The target is a cyclic nucleotide-binding domain-containing protein from Paracoccaceae.

Target sequence: MLLTDEVNLLSRVQLFSGIKGSKLKLLAFASDRVSFAPGQFMYRQGDTSDCAYVILSGVAEMMADTEDGPKTFEEKSTQDVVGEGAILSERPRQYSVRAKTPLETLRIQRSFFQQLLACCPHTMAQIVRALSDRDVKMADLVHVSH

Starting minibinder: SIDDELRRAIKELKRLLEQLKDERAITRIYRELFRIMDEAEEEGDDDDERVLRRIRRLIRRLRRLLRRERRRGRRRR

Predicted starting complex, target first:
Amino acid sequence: MLLTDEVNLLSRVQLFSGIKGSKLKLLAFASDRVSFAPGQFMYRQGDTSDCAYVILSGVAEMMADTEDGPKTFEEKSTQDVVGEGAILSERPRQYSVRAKTPLETLRIQRSFFQQLLACCPHTMAQIVRALSDRDVKMADLVHVSH
Amino acid sequence: SIDDELRRAIKELKRLLEQLKDERAITRIYRELFRIMDEAEEEGDDDDERVLRRIRRLIRRLRRLLRRERRRGRRRR
């Protein structure tokens, strides 16, 4: 994949809207491209959390355990982020995520964000503000799933 | 292409940083990397070759740090 395409996509991701172009290039360079086949879990509820994923193409299902088994409560696609809770926290994954279609992602390790916090606190503060908005939305979704 | 070379250089830097145990050195190297990228953006330039040269210098510095760590580890045994 061409770097320009990855940077352009990352610039459209809401979570990274406050990040300057140089940091977006670095984010793209430091990321890993990871593919998932339909039905493959990216991670399961309860798993150790060490990375976030940006969806480049395809559809992923967010799933919560219920008394009737795992049930999908939301779908994510191009430009969406899953696993963003890993950015600031080592808390276990709160939901499972499974590929519904062939899925292409950029995987970003928590260690990168830890260094961003240490080295570029202003940039990290913008990410933190964007995460706070998403945390409220995720809390609402978890409430519905119970 | 120059973008491919930059990608490879930053991935190599990341790989080496994962091997380094000296936390202060890890943070100093990341700080320099972020500074290189910020300065390139501020110059508003097409000087990706200069950025690549600076990152490669940083890689050489990191390799020296790792060699020193490995020597210290052997002496402790």

Every structure and every change in binding here is predicted, not measured.

The binder's second helix hydrogen-bonds to target Ser22 through Asp38 and Glu41, while Asp38 also forms a salt bridge with target Lys23 and Glu41 bonds to the Gly21 backbone. Which way does predicted affinity move with p.Asp38Glu/p.Glu41Val? Downward, and the variant cannot be placed reliably on the target. Lengthening one acid and removing the other probably disturbs this polar network, though their effects can't be separated. The starting design remains the current lead.

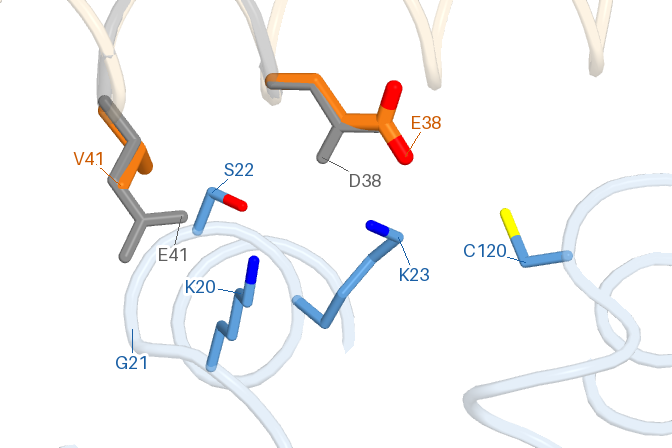
Binder substitutions p.Asp38Glu/p.Glu41Val laid onto the starting pose, with old side chains gray, new ones orange, and target Lys20, Gly21, Ser22, Lys23 and Cys120 blue. The close-ups each come from a single predicted structure, whose polar contacts are dashed; the discussion ignores those that don't recur across predictions.

Binder Asp3 rests against target Leu3, and binder Tyr30 against target Gln115, which the binder's Ile26 only grazes. What does p.Asp3Val/p.Ile26Lys/p.Tyr30Asp do to computed affinity? It lowers it, leaving the binding mode uncertain. Trading an aromatic ring for a short acid is a plausible cause, but this trial doesn't isolate it.

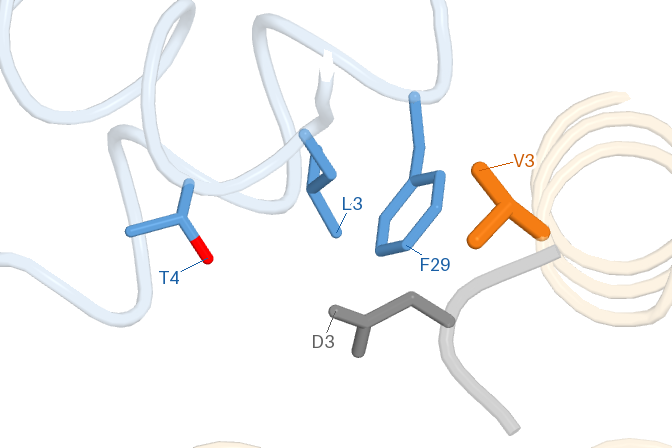
Binder p.Asp3Val beside target Leu3, Thr4 and Phe29.

On the binder's first helix, Arg7 pairs with target Glu6 and lies against target Phe29. Is it true that the p.Arg7Met variant and the current lead bind about equally? No, the variant is predicted to bind worse. No dependable complex emerges, but methionine cannot form a salt bridge, which suggests that the positive charge matters.

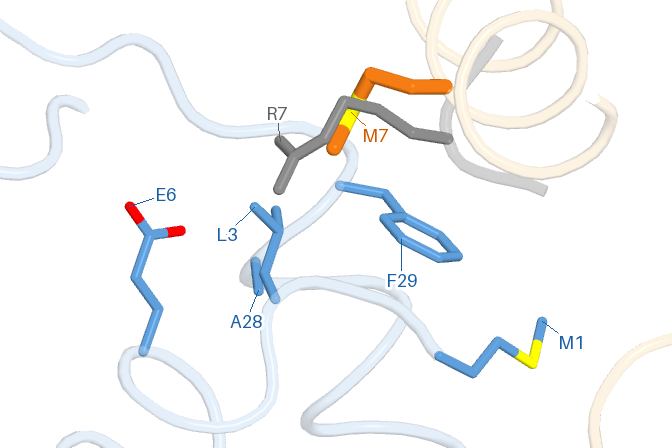
Binder p.Arg7Met with target Leu3, Glu6, Ala28 and Phe29.

Binder Arg31, on the second helix, just brushes target Ala118 and Cys119. If we make p.Arg31Val, do we lose affinity? Yes, predicted affinity falls. Valine makes no lasting contact, and although binder Ile10 gains target Ala30, binder Phe34 loses target Phe112 and Cys120. A peripheral residue may therefore help seat a neighbor one helical turn away.

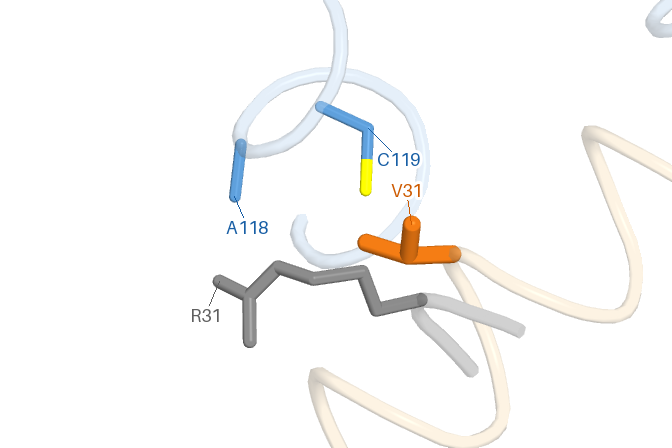
Binder p.Arg31Val near target Ala118 and Cys119.

Ile10, on the binder's first helix, leans on target Phe29. True or false: p.Ile10Phe would favor binding? False; predicted binding is about the same. The new ring touches target Leu3 as well as Phe29, and binder Leu13 and Lys14 now reach Phe29 too. However, binder Leu6 and Arg7 let go of it, and binder Lys11 loses its salt bridge to target Asp32. Gains and losses seem to cancel, and the substitution is not kept.

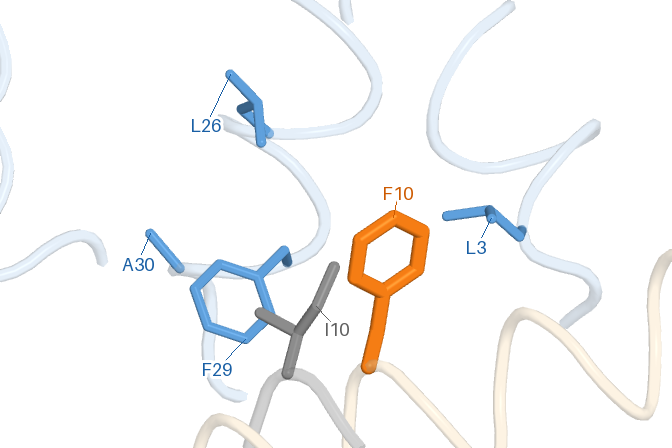
Binder p.Ile10Phe among target Leu3, Leu26, Phe29 and Ala30.

Binder Leu6 and Ile10 both touch target Phe29, while Val51, on the third helix, has no steady contact with the target. Does p.Leu6Met/p.Ile10Val/p.Val51Ala affect binding? It seems to: predicted binding improves, and this becomes the current lead. Met6 and Val10 still meet Phe29, and Ala51 stays out of the interface. Flexible methionine and compact valine may fit the ring better, but the unchanged contacts don't explain the gain or single out a substitution.

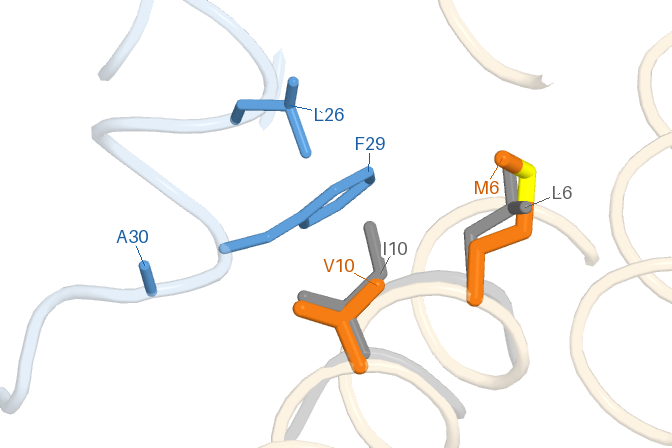
Binder p.Leu6Met/p.Ile10Val with target Leu26, Phe29 and Ala30.

Binder Lys11 hydrogen-bonds to the backbone of target Ser31 and pairs with target Asp32. In which direction does p.Lys11Glu move modelled affinity? Downward. Glu11 merely skims target Phe29, and a new salt bridge from binder Lys14 to Asp32 does not make up the difference. The likely problem is replacing a hydrogen-bond donor with an acid beside another acid.

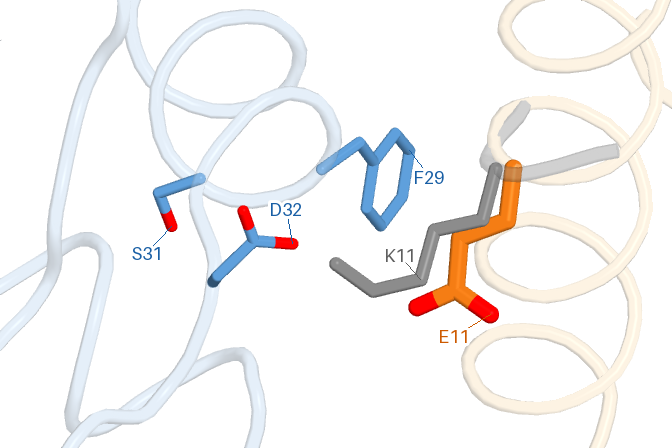
Binder p.Lys11Glu beside target Phe29, Ser31 and Asp32.

The current lead's Val10 sits against target Phe29. What does p.Val10Gly do to predicted affinity? It lowers it sharply, and the binder finds no convincing position. Glycine removes the nonpolar side chain and tends to destabilize helices, so both packing and shape may suffer.

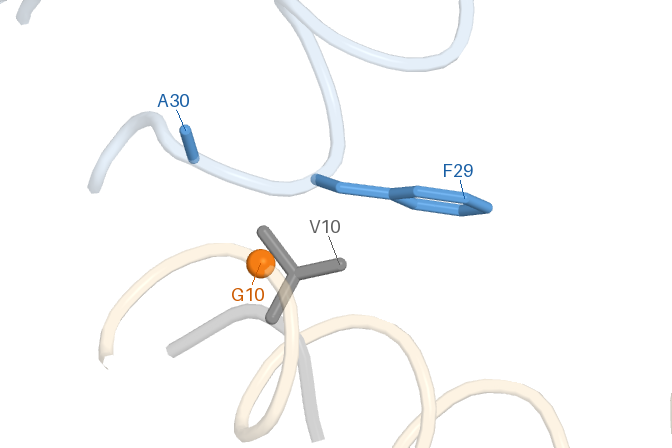
Binder p.Val10Gly near target Phe29 and Ala30.

Binder Asp3, Val10 and Leu33 touch target Leu3, Phe29 and Leu26, respectively. Would p.Asp3Gly/p.Val10Tyr/p.Leu33Met bind about as well as the current lead? No, it is predicted to bind far worse, with no trustworthy arrangement to inspect. Tyrosine may bury its hydroxyl awkwardly, but size alone is a doubtful explanation, since phenylalanine was tolerated in the starting design. The other substitutions could also be responsible.

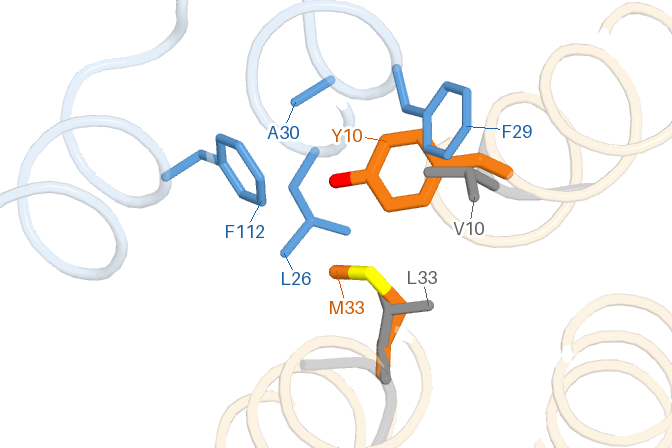
Binder p.Val10Tyr/p.Leu33Met with target Leu26, Phe29, Ala30 and Phe112.

Binder Val10 and Leu33 cover neighboring nonpolar residues on a target helix, Phe29 and Leu26. Do we lose affinity with p.Val10Trp/p.Leu33Val? Yes, computed affinity falls steeply. Trp10 reaches target Phe29, Ala30 and Phe112 and bonds to the Phe29 backbone, while Val33 retains Leu26. Binder Arg7, however, loses Phe29. The large ring may crowd the interface, or the shorter Val33 may fill it poorly; either way, extra contacts need not mean a better fit.

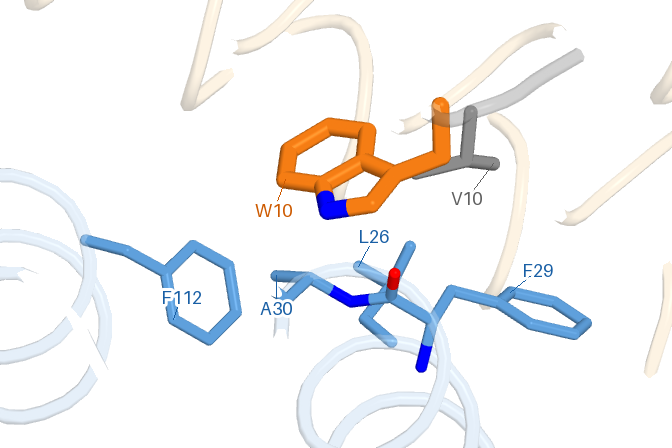
Binder p.Val10Trp among target Leu26, Phe29, Ala30 and Phe112.

Binder Asp3 meets target Leu3, Val10 meets target Phe29, and Tyr30 meets target Gln115. True or false: p.Asp3Phe/p.Val10Ala/p.Tyr30Asp would favor binding? False; it is predicted to disfavor binding strongly, and the complex is poorly defined. Lost packing at positions 10 and 30 is a reasonable guess. Asp30 has now appeared in two losing variants, though never alone.

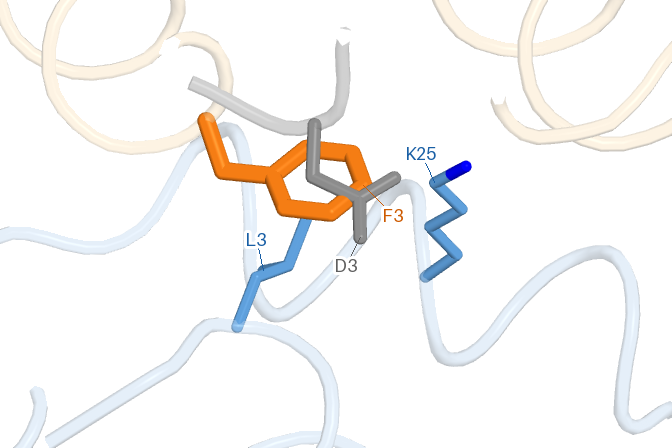
Binder p.Asp3Phe near target Leu3 and Lys25.

Binder Leu33 touches target Leu26, and its neighbor Phe34 nestles among target Leu26, Phe112, Gln115, Leu116, Cys119 and Cys120. Does p.Leu33Phe/p.Phe34Thr affect binding? It seems to: predicted binding weakens greatly, and the binder's placement becomes unreliable. Small, polar threonine probably cannot fill that largely hydrophobic pocket, and a ring at the adjacent position appears to be no substitute.

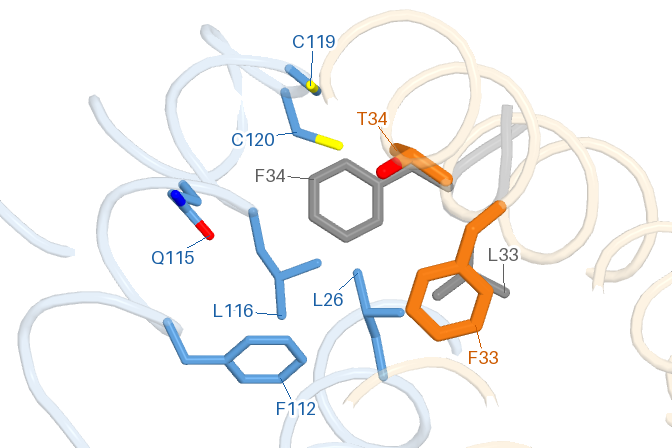
Binder p.Leu33Phe/p.Phe34Thr with target Leu26, Phe112, Gln115, Leu116, Cys119 and Cys120.

Which way does expected affinity move if binder Val10, lying against target Phe29, is lengthened by p.Val10Leu? Downward. Leucine keeps that contact and binder Lys14 gains a salt bridge to target Asp32, but binder Asp3, Arg7 and Lys11 lose their holds on target Leu3, Phe29 and the Ser31 backbone, respectively. Leucine's shape may nudge the first helix out of register.

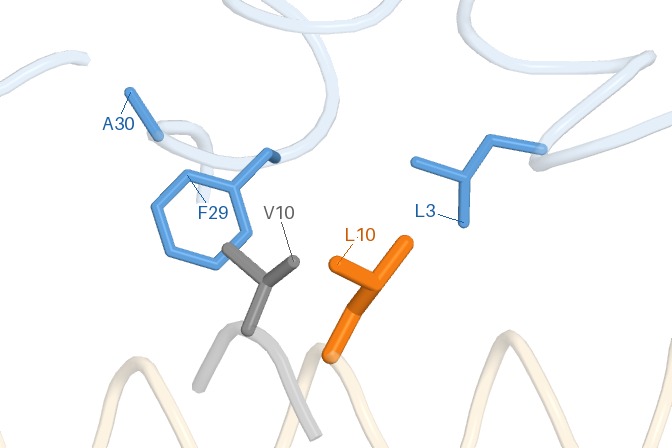
Binder p.Val10Leu beside target Leu3, Phe29 and Ala30.

With binder Val10 on target Phe29 and binder Phe34 in the target's hydrophobic pocket, what does p.Val10Ile/p.Phe34Arg do to predicted affinity? It lowers it greatly. Ile10 touches target Phe29 and Ala30. Arg34 bonds to the backbone of target Gln115 and touches Leu116, but abandons the rest of the pocket. Because the starting design accommodated Ile10, putting a charge in place of the ring is the likelier cause.

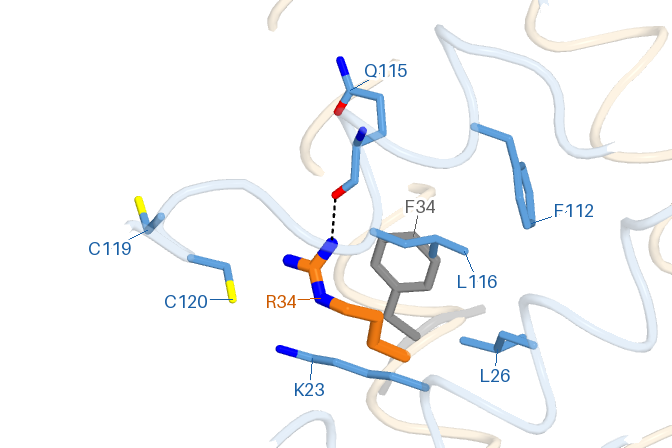
Binder p.Phe34Arg with target residues including Leu26, Phe112, Gln115 and Leu116.

Binder Val10 contacts target Phe29, Thr27 hydrogen-bonds to target Gln115, and Glu41 lies against target Gly21 and Ser22, bonding to the latter. Is p.Val10Thr/p.Thr27Phe/p.Glu41Asp about equal to the current lead? No, its predicted binding is far worse, with no clear docking geometry. Each change could contribute: threonine brings polarity to a nonpolar contact, phenylalanine lacks the bonding hydroxyl, and aspartate may fall short of Ser22.

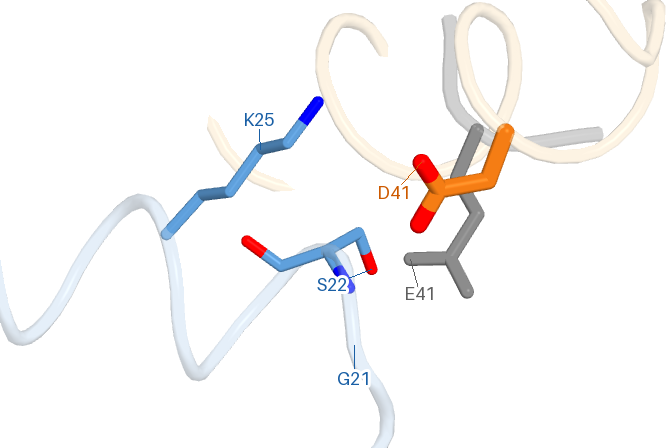
Binder p.Glu41Asp near target Gly21, Ser22 and Lys25.

Binder Lys14 rests on target Ala30, and binder Tyr30 on target Gln115. If we make p.Lys14Ile/p.Tyr30Trp, do we lose affinity? No, we are predicted to gain it, and the variant becomes the current lead. Both new residues keep those partners and also reach target Phe112. Elsewhere, binder Val10 gains target Leu26 and binder Asp48 pairs with target Lys25, while binder Thr27 loses its bond to Gln115. Better nonpolar coverage around Phe112 may explain the gain, which belongs to the pair.

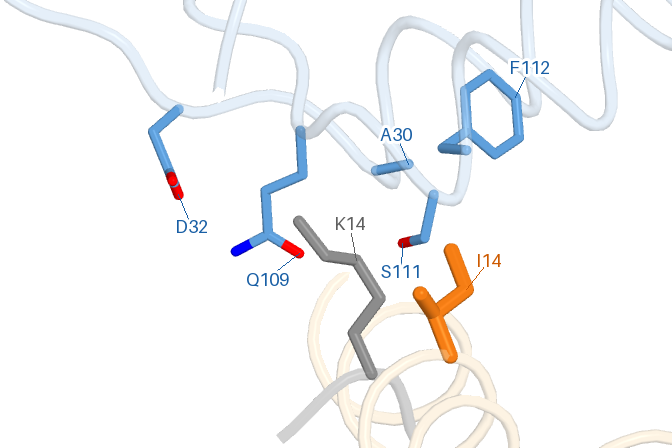
Binder p.Lys14Ile with target Ala30, Asp32, Gln109, Ser111 and Phe112.

Leu62, on the binder's third helix, makes no sustained contact with the target. True or false: p.Leu62Ala would favor binding? True, according to the prediction, and the substitution is kept. Ala62 also stays clear of the target, although binder Thr27 regains its hydrogen bond to target Gln115. The helices may settle differently, but the contacts offer no direct explanation.

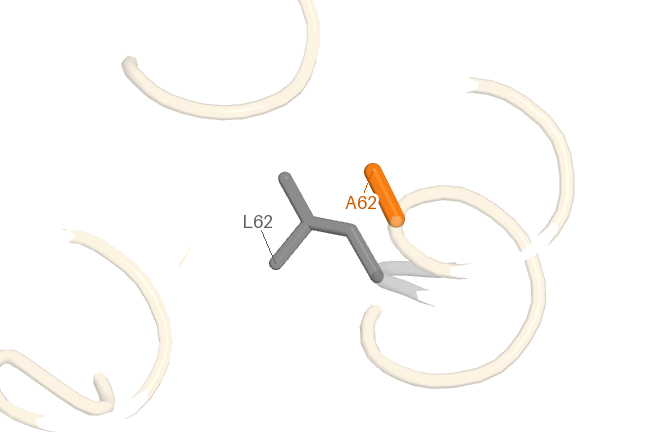
Binder p.Leu62Ala, with no target residue close enough to draw.

That variant is the best design overall. It carries p.Leu6Met/p.Ile10Val/p.Lys14Ile/p.Tyr30Trp/p.Val51Ala/p.Leu62Ala, has a confidently modelled interface, and is predicted to bind far better than the starting design.

Final sequence: SIDDEMRRAVKELIRLLEQLKDERAITRIWRELFRIMDEAEEEGDDDDERALRRIRRLIRRARRLLRRERRRGRRRR

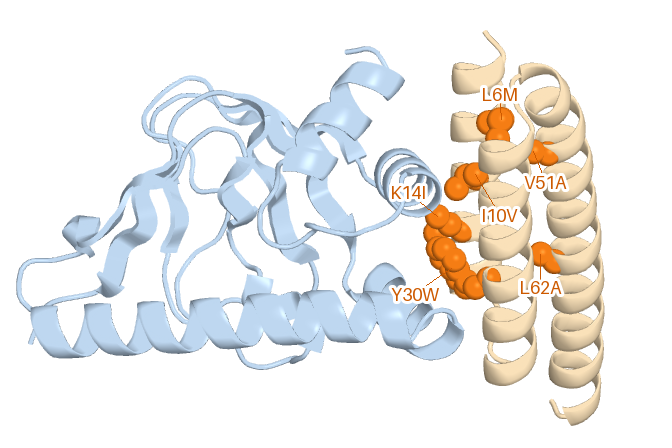
The final complex, with the target pale blue, the binder pale orange, and side chains that differ from the start as orange spheres.

Against this target, the predictions favor a hydrophobic center bordered by matched polar groups. On the binder's second helix, aromatic Phe34 fills the pocket formed by target Leu26, Phe112, Leu116, Cys119 and Cys120, while Leu33 and Met37 help cover target Leu26. On the first helix, Met6 and Val10 lie against target Phe29. Position 10 is sensitive to shape, with valine preferred over both glycine and leucine. Nonpolar Ile14 and aromatic Trp30, favored as a pair, extend the coverage across target Ala30, Phe112 and Gln115.

Around that center, the predictions favor positive side chains at binder positions 7 and 11, facing target Glu6 and Asp32. They also favor keeping binder Arg31 near the backbone of target Ala118, and binder Asp38 and Glu41 beside target Ser22 and Lys23. Alanine at binder position 62 appears to help indirectly.

They disfavor removing the charge at position 7, reversing it at 11, or stripping the side chain from 10. On the less certain evidence of combined substitutions, they also argue against polar or charged residues at 34, aspartate at 30, tyrosine or tryptophan at 10, and altering the acids at 38 and 41.